The target is an HPt domain-containing protein from Saccharospirillum.

Target sequence: MTADQPDQHLDDAALTDLRDLLEDDFSDLIETFLGDARERYTELVALNQHPEPDAQTVRGTAHSFKGSCLNVGVTRLAQLCRRLEEMANADQLDSVDSLLADIGTELTEVERLLRSQYL

Starting nanobody, numbered sequentially along the chain: QVQLVESGGGLVQAGGSLRLSCAASGSTISSLPMGWYRQAPGKQRELVAVILSSGITLYADSVEGRSTISSDNAKNTVYLQLSSLKPEDTAVYYCNALQWDADSPGGIVSYWGQGTQVTVSS

Folding the sequences together gives this model.
């Protein structure tokens, strides 16, 4: 039931395959992902400070963030970003505070796990 | 740890222009969303403009078409150009930066400058 497992933070098989493929370059990939994720998250928070967040920009940022997560096997964070993208597509951004908090919490945990297990 | 210092405010006649500057230290602004807010006497602080780390800019309706936010990464400085100024633009203008901090609530710490006064006379 891997598709029904929102409590998996990381796809360890995918990350192990990437590490074997990239060898010395793997740590640079992970550090680049973490830097990009932090920037995308801070952008989402900044967008949500506008009283009427720009749905098109939120959707684009969430979409890009989701893609980056999927590329490295960061699966729970990718799912949260997909939910945000869906809310932006539906122009339902008036109640995203809790979802953004969940994204921030998940990013904190992802960084901790990646640094302890793969870096 | 990020410190923000605004400058460029002053007294200006209606229809005039000002450029506000926000010099940052303690972090490189190219990786941070930066913004300008303002607060008029007796009113709540309101958004004026934001520049995202991606370079996307956003403006409040009240200043759309009359303002430009920009950055100079070499000087670690964000600017707000205001034109066609009106008496209702009179306010203290504040610079803001958002930074990721895993130990802060929501993973974000917000930094503010001390503000610069803009006064528009009729």
């Amino acid at each position: 039931m891997t598709a029904d497992q929102p409590d998996q933070h990381l796809d360890d098989a995918a990350l192990t395959d990437l590490r074997d493929l990239l060898e010395d370059d793997f740590s640079d990939l992970i550090e680049t992902f973490l830097g990009d994720a932090r920037e995308r998250y801070t952008e989402l928070v900044a967008l949500n400070q506008h009283p009427e967040p720009d749905a098109q920009t939120v959707r684009g940022t969430a979409h890009s963030f989701k893609g980056s997560c999927l590329n490295v096997g960061v699966t729970r964070l990718a799912q949260l970003c997909r939910r945000l993208e869906e809310m932006a597509n539906a122009d339902q951004l008036d109640s995203v505070d809790s979802l953004l908090a969940d994204i921030g919490t998940e990013l904190t945990e992802v960084e901790r796990l990646l640094r302890s297990q793969y870096l | 740890q990020v410190q923000l210092v605004e400058s460029g405010g002053g007294l200006v006649q209606a229809g005039g222009s000002l450029r506000l500057s926000c010099a940052a230290s303690g972090s490189t602004i190219s990786s941070l969303p930066m913004g300008w807010y303002r607060q008029a006497p007796g009113k709540q602080r309101e958004l004026v403009a934001v520049i995202l780390s991606s370079g996307i800019t956003l403006y409040a309706d009240s200043v759309e078409g009359r303002s430009t936010i920009s950055s100079d990464n070499a000087k670690n400085t964000v600017y707000l150009q205001l034109s066609s100024l009106k008496p209702e633009d009179t306010a203290v203008y504040y610079c803001n930066a958002l930074q990721w901090d895993a130990d802060s609530p929501g993973g974000i710490v917000s930094y503010w400058g001390q503000g610069t006064q803009v006064t528009v006379s009729s």

All structures and outcomes here are computed from models of the binding interface, not measured.

## Mutant 1: N96->G

With N96->G in CDR3, predicted binding is essentially unchanged. The asparagine only grazes target Q49, and glycine makes no lasting contact. Elsewhere, binder Y37 settles against Q49 and binder W100 loses target G104. N96 seems to contribute little, and the starting sequence remains the working design.

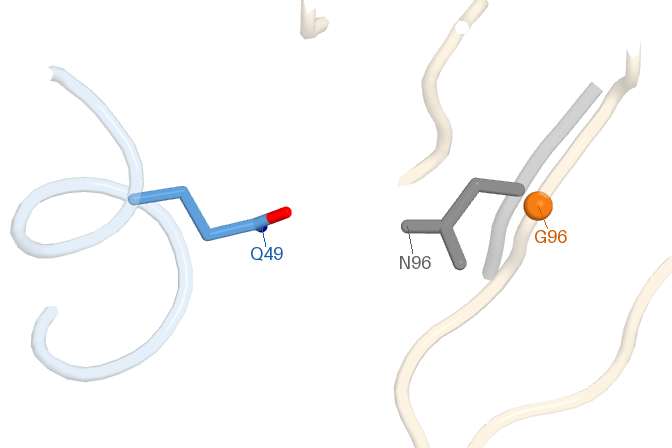
N96->G near target Q49, with the old side chain in gray, the new in orange and target residues in blue. Throughout, dashed lines are the polar contacts of just the one model drawn; the text follows the consensus of the predictions, so the two can differ.

## Mutant 2: L58->Y

The modelled interface deteriorates with L58->Y in CDR2. Leucine and tyrosine both rest against target L47, so the contacts don't explain the loss. The larger ring may be harder to accommodate, and leucine stays.

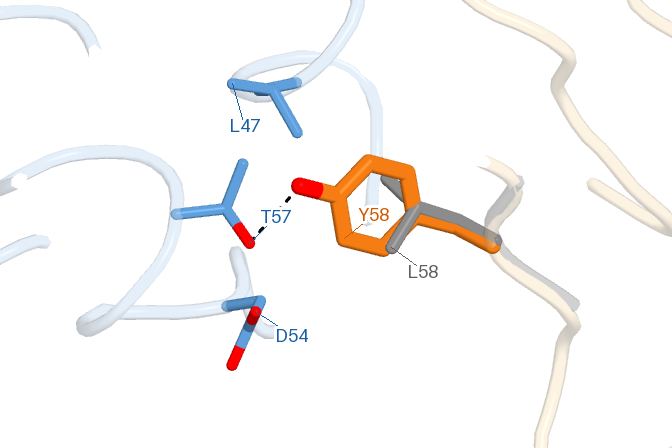
L58->Y with target L47, D54 and T57.

## Mutant 3: W100->M

W100->M, in CDR3, is predicted to bind far more weakly. The tryptophan lies across target R38, Y41, G104, L107 and T108, whereas the methionine mutant cannot be placed reliably on the target. A thin, flexible chain probably cannot replace a broad ring on this patch.

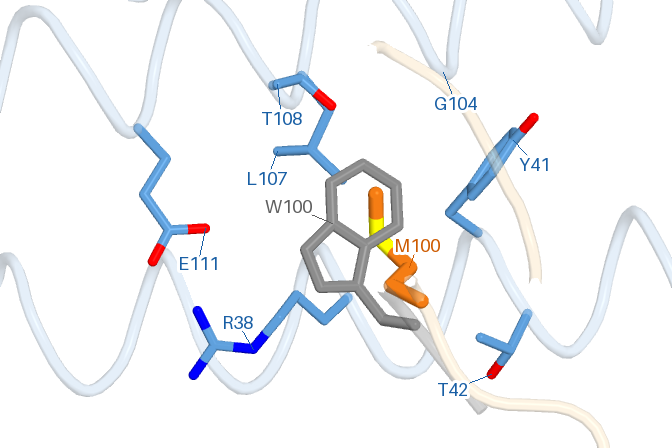
W100->M with target residues including R38, Y41 and L107.

## Mutant 4: L52->E

Predicted affinity falls with L52->E in CDR2. Leucine sits against target E43 and L47. Glutamate keeps only E43, bringing negative charges together, and binder W100 loses target G104. Repulsion and the lost hydrophobic contact are both plausible causes, and the mutation is dropped.

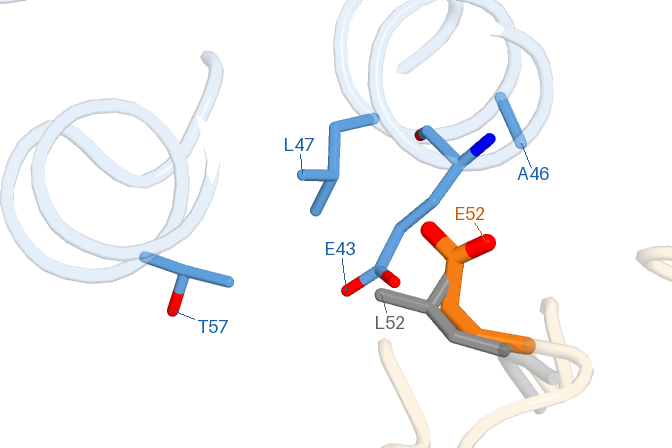
L52->E with target E43, A46, L47 and T57.

## Mutant 5: Y59->F

Y59->F in CDR2 leaves predicted binding about the same. Tyrosine just brushes target H50, while the phenylalanine mutant forms a backbone hydrogen bond to it. Neither that bond nor the missing hydroxyl appears to matter much, so the working design keeps Y59.

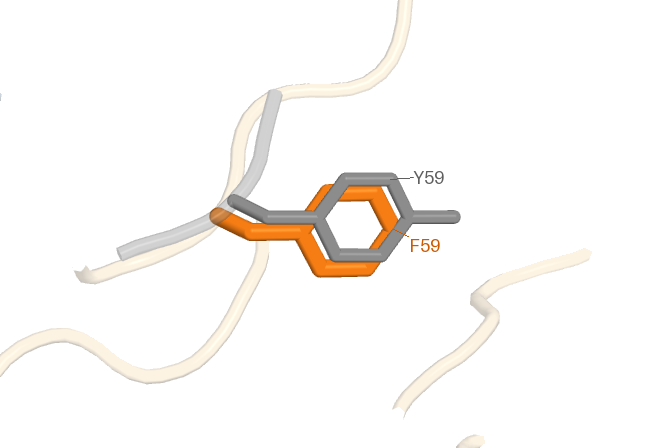
Y59->F, with no target residue close enough to be drawn.

## Mutant 6: L98->D

With L98->D in CDR3, predicted affinity falls sharply. Leucine covers target V45 and A46, a nonpolar stretch of helix, and with aspartate no dependable binding arrangement emerges. Burying a carboxylate there would likely cost it its water without supplying a partner charge.

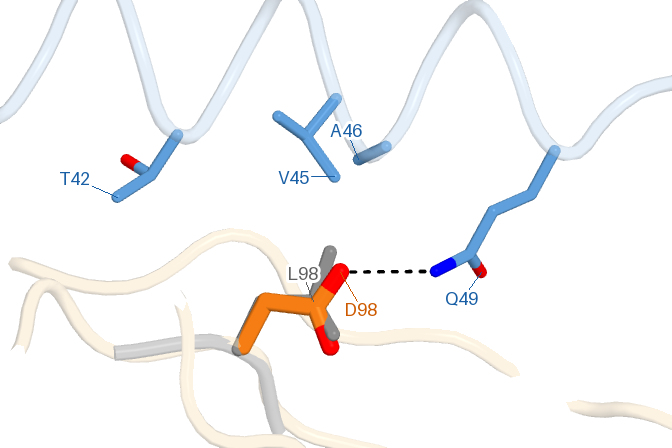
L98->D with target T42, V45, A46 and Q49.

## Mutant 7: S54->Y

Predicted binding is reduced by S54->Y in CDR2. Serine's backbone hydrogen bond to target E43 disappears, and tyrosine offers only a glancing contact with target R40. The bulky ring may shift the loop out of bonding position, so serine is retained.

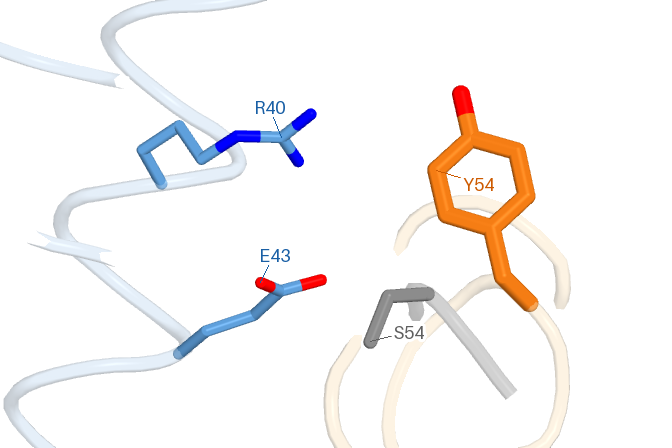
S54->Y with target R40 and E43.

## Mutant 8: L52->K

The modelled interface deteriorates severely with L52->K in CDR2. A positive charge might seem a good match for target E43, but the leucine's contacts with E43 and target L47 give way to an uncertain placement of the whole binder. Both charges fare worse than leucine, which suggests this spot needs a nonpolar side chain.

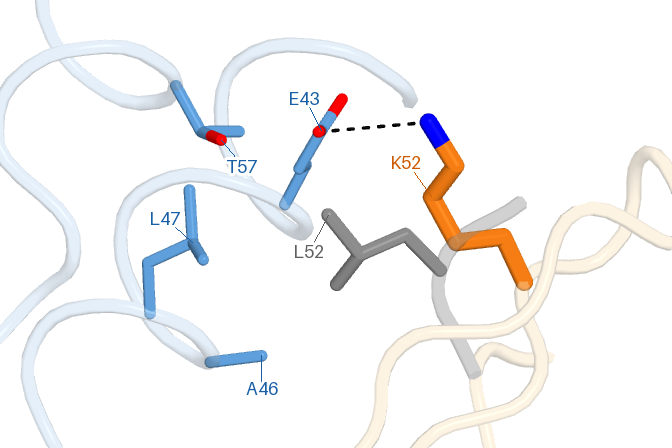
L52->K with target E43, A46, L47 and T57.

## Mutant 9: W100->L

For W100->L in CDR3, predicted binding is greatly reduced. Tryptophan's spread of contacts around target R38, Y41 and L107 is replaced by no trustworthy model of the complex, as with methionine. Hydrophobicity alone is apparently not enough here, and the working design is still the starting sequence.

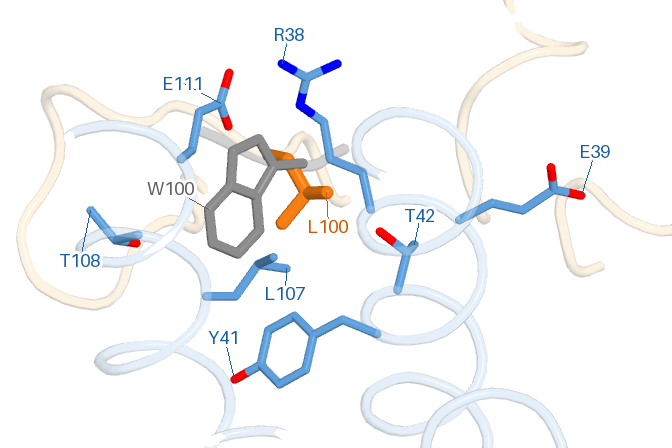
W100->L with target residues including R38, Y41 and L107.

## Mutant 10: S53->I and I108->V

Combining S53->I in CDR2 with I108->V in CDR3 gives a mutant predicted to bind more tightly. Serine hydrogen-bonds to target E43. Isoleucine bonds to it through the backbone and also lies against target E39 and E43, probably using their aliphatic stems. The shorter valine keeps target Y41 and V45 but gives up T42, and binder W100 loses target G104.

Neither mutation is tested alone, so the credit cannot be divided. Both enter the working design.

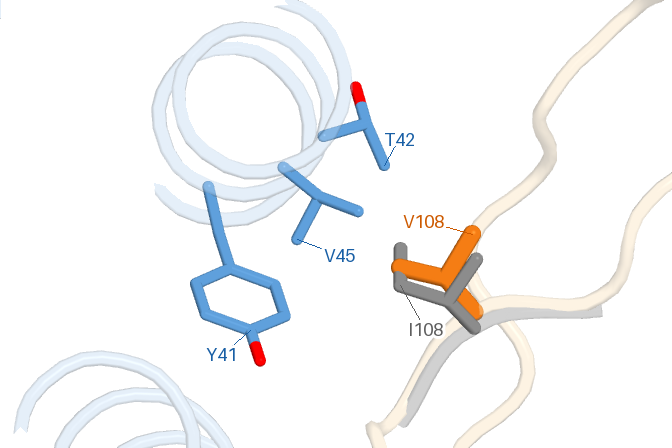
I108->V with target Y41, T42 and V45.

## Mutant 11: W100->Y

With W100->Y in CDR3, the modelled interface improves. Tyrosine meets target R38, Y41 and L107 just as tryptophan does. Binder V108 picks up target T42, while binder L58 leaves target L47. Unlike methionine or leucine, tyrosine keeps a flat aromatic face, and its smaller ring may let the loop seat better. Y100 is carried forward.

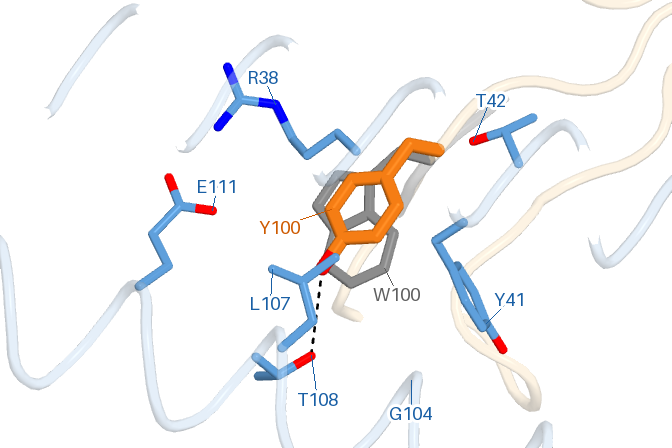
W100->Y with target residues including R38, Y41 and L107.

## Mutant 12: I53->L

Predicted affinity drops steeply with I53->L in CDR2. Both isomers touch target E39 and E43 and keep the backbone hydrogen bond to E43, so the contacts offer no explanation. Isoleucine's branch near the backbone may help shape the loop, and it stays.

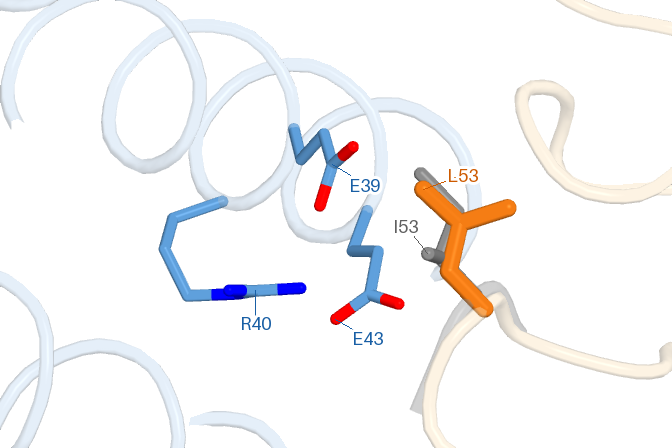
I53->L with target E39, R40 and E43.

## Mutant 13: L58->V

L58->V in CDR2 raises predicted affinity. By now leucine rests on target D54, in a loop. Valine keeps that contact and adds target T57, which binder I56 relinquishes. Given the earlier tyrosine result, a compact side chain seems to fit best here. V58 joins the working design.

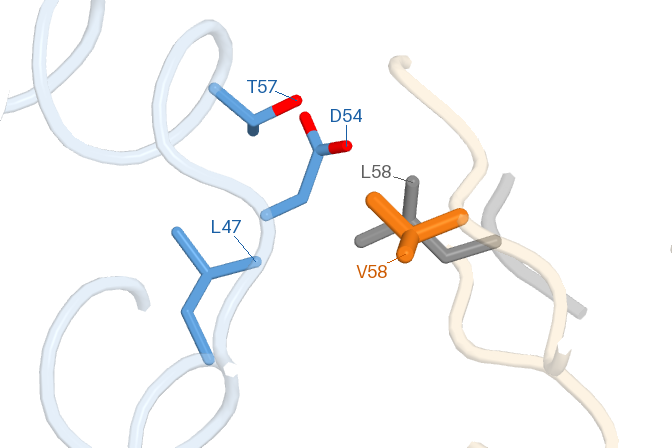
L58->V with target L47, D54 and T57.

## Mutant 14: S54->W

The CDR2 mutant S54->W is predicted to bind much more weakly. Tryptophan forms a hydrogen bond to target E39, but serine's backbone bond to target E43 is gone. Tyrosine loses the same bond, suggesting that large rings disturb this part of the loop. Serine remains.

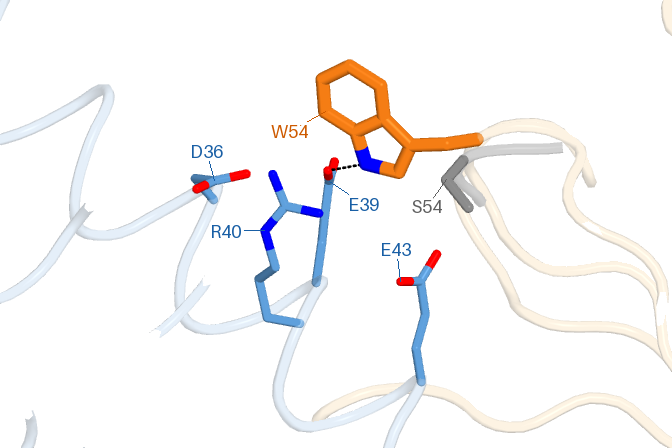
S54->W with target D36, E39, R40 and E43.

## Mutant 15: L98->G and A102->L

When L98->G and A102->L are made together in CDR3, the modelled interface deteriorates badly. L98 covers target V45, A46 and Q49, whereas glycine only skims target T42. At binder position 102, leucine firms up alanine's faint contact with target T108. Binder P33 also loses target E43, and binder Y37 loses its hydrogen bond to Q49.

Removing L98's nonpolar bulk would fit the aspartate result, but the two effects cannot be separated. Neither mutation is kept.

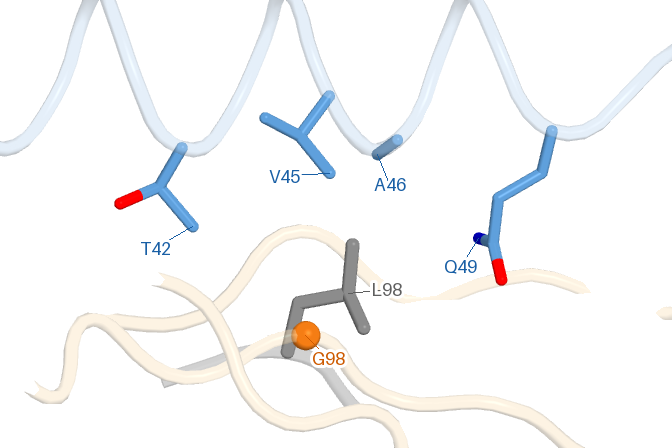
L98->G with target T42, V45, A46 and Q49.

## Mutant 16: Y100->W

Restoring tryptophan with Y100->W in CDR3 reduces predicted binding. Either ring contacts target R38, Y41 and L107. With tryptophan, binder Y37 gains packing against target Q49, but binder V108 loses target T42. That contact appeared with tyrosine, so ring size may affect how the rest of CDR3 sits. Y100 stays.

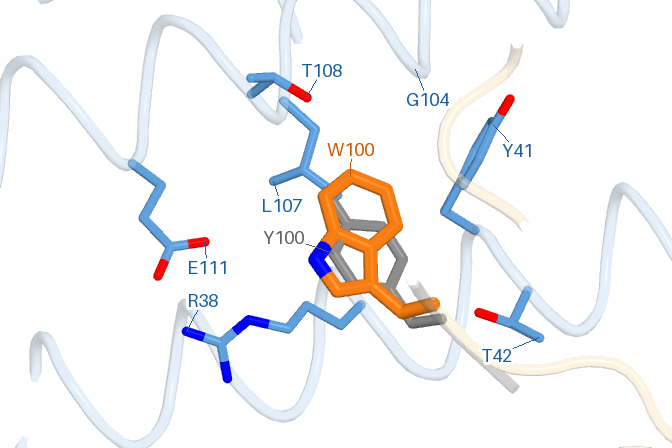
Y100->W with target residues including R38, Y41 and L107.

## What the target wants

The best design is mutant 13, carrying S53->I, L58->V, W100->Y and I108->V. It is predicted to bind far more tightly than the starting nanobody, with a confidently modelled interface.

Final sequence: QVQLVESGGGLVQAGGSLRLSCAASGSTISSLPMGWYRQAPGKQRELVAVILISGITVYADSVEGRSTISSDNAKNTVYLQLSSLKPEDTAVYYCNALQYDADSPGGVVSYWGQGTQVTVSS

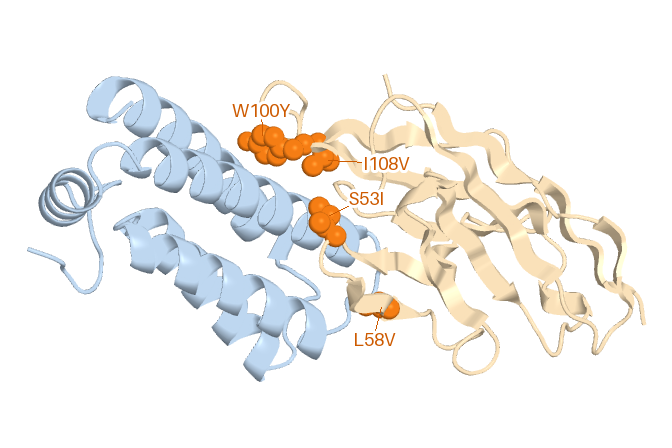
The final complex, with the target in pale blue, the binder in pale orange and side chains that differ from the start as orange spheres.

The predictions favor a binder that covers the target's helical face from R38 to Q49 with mostly nonpolar side chains. In CDR3, they favor an aromatic ring at position 100 against target R38, Y41 and L107, preferably tyrosine, and leucine at 98 over target V45 and A46. Binder V108 lies alongside on target T42 and V45, though its own contribution is untested.

In CDR2, they favor leucine at 52 against target E43 and L47, isoleucine at 53, and a small serine at 54, with the last two bonding to E43 through the backbone. Compact valine is preferred at 58, beside target D54 and T57.

The models argue against either charge at binder position 52, aspartate at 98, methionine or leucine at 100, and bulky rings at 54 or 58. Even exchanging isoleucine for leucine at 53 carries a large predicted cost, so shape appears to matter as well as hydrophobicity.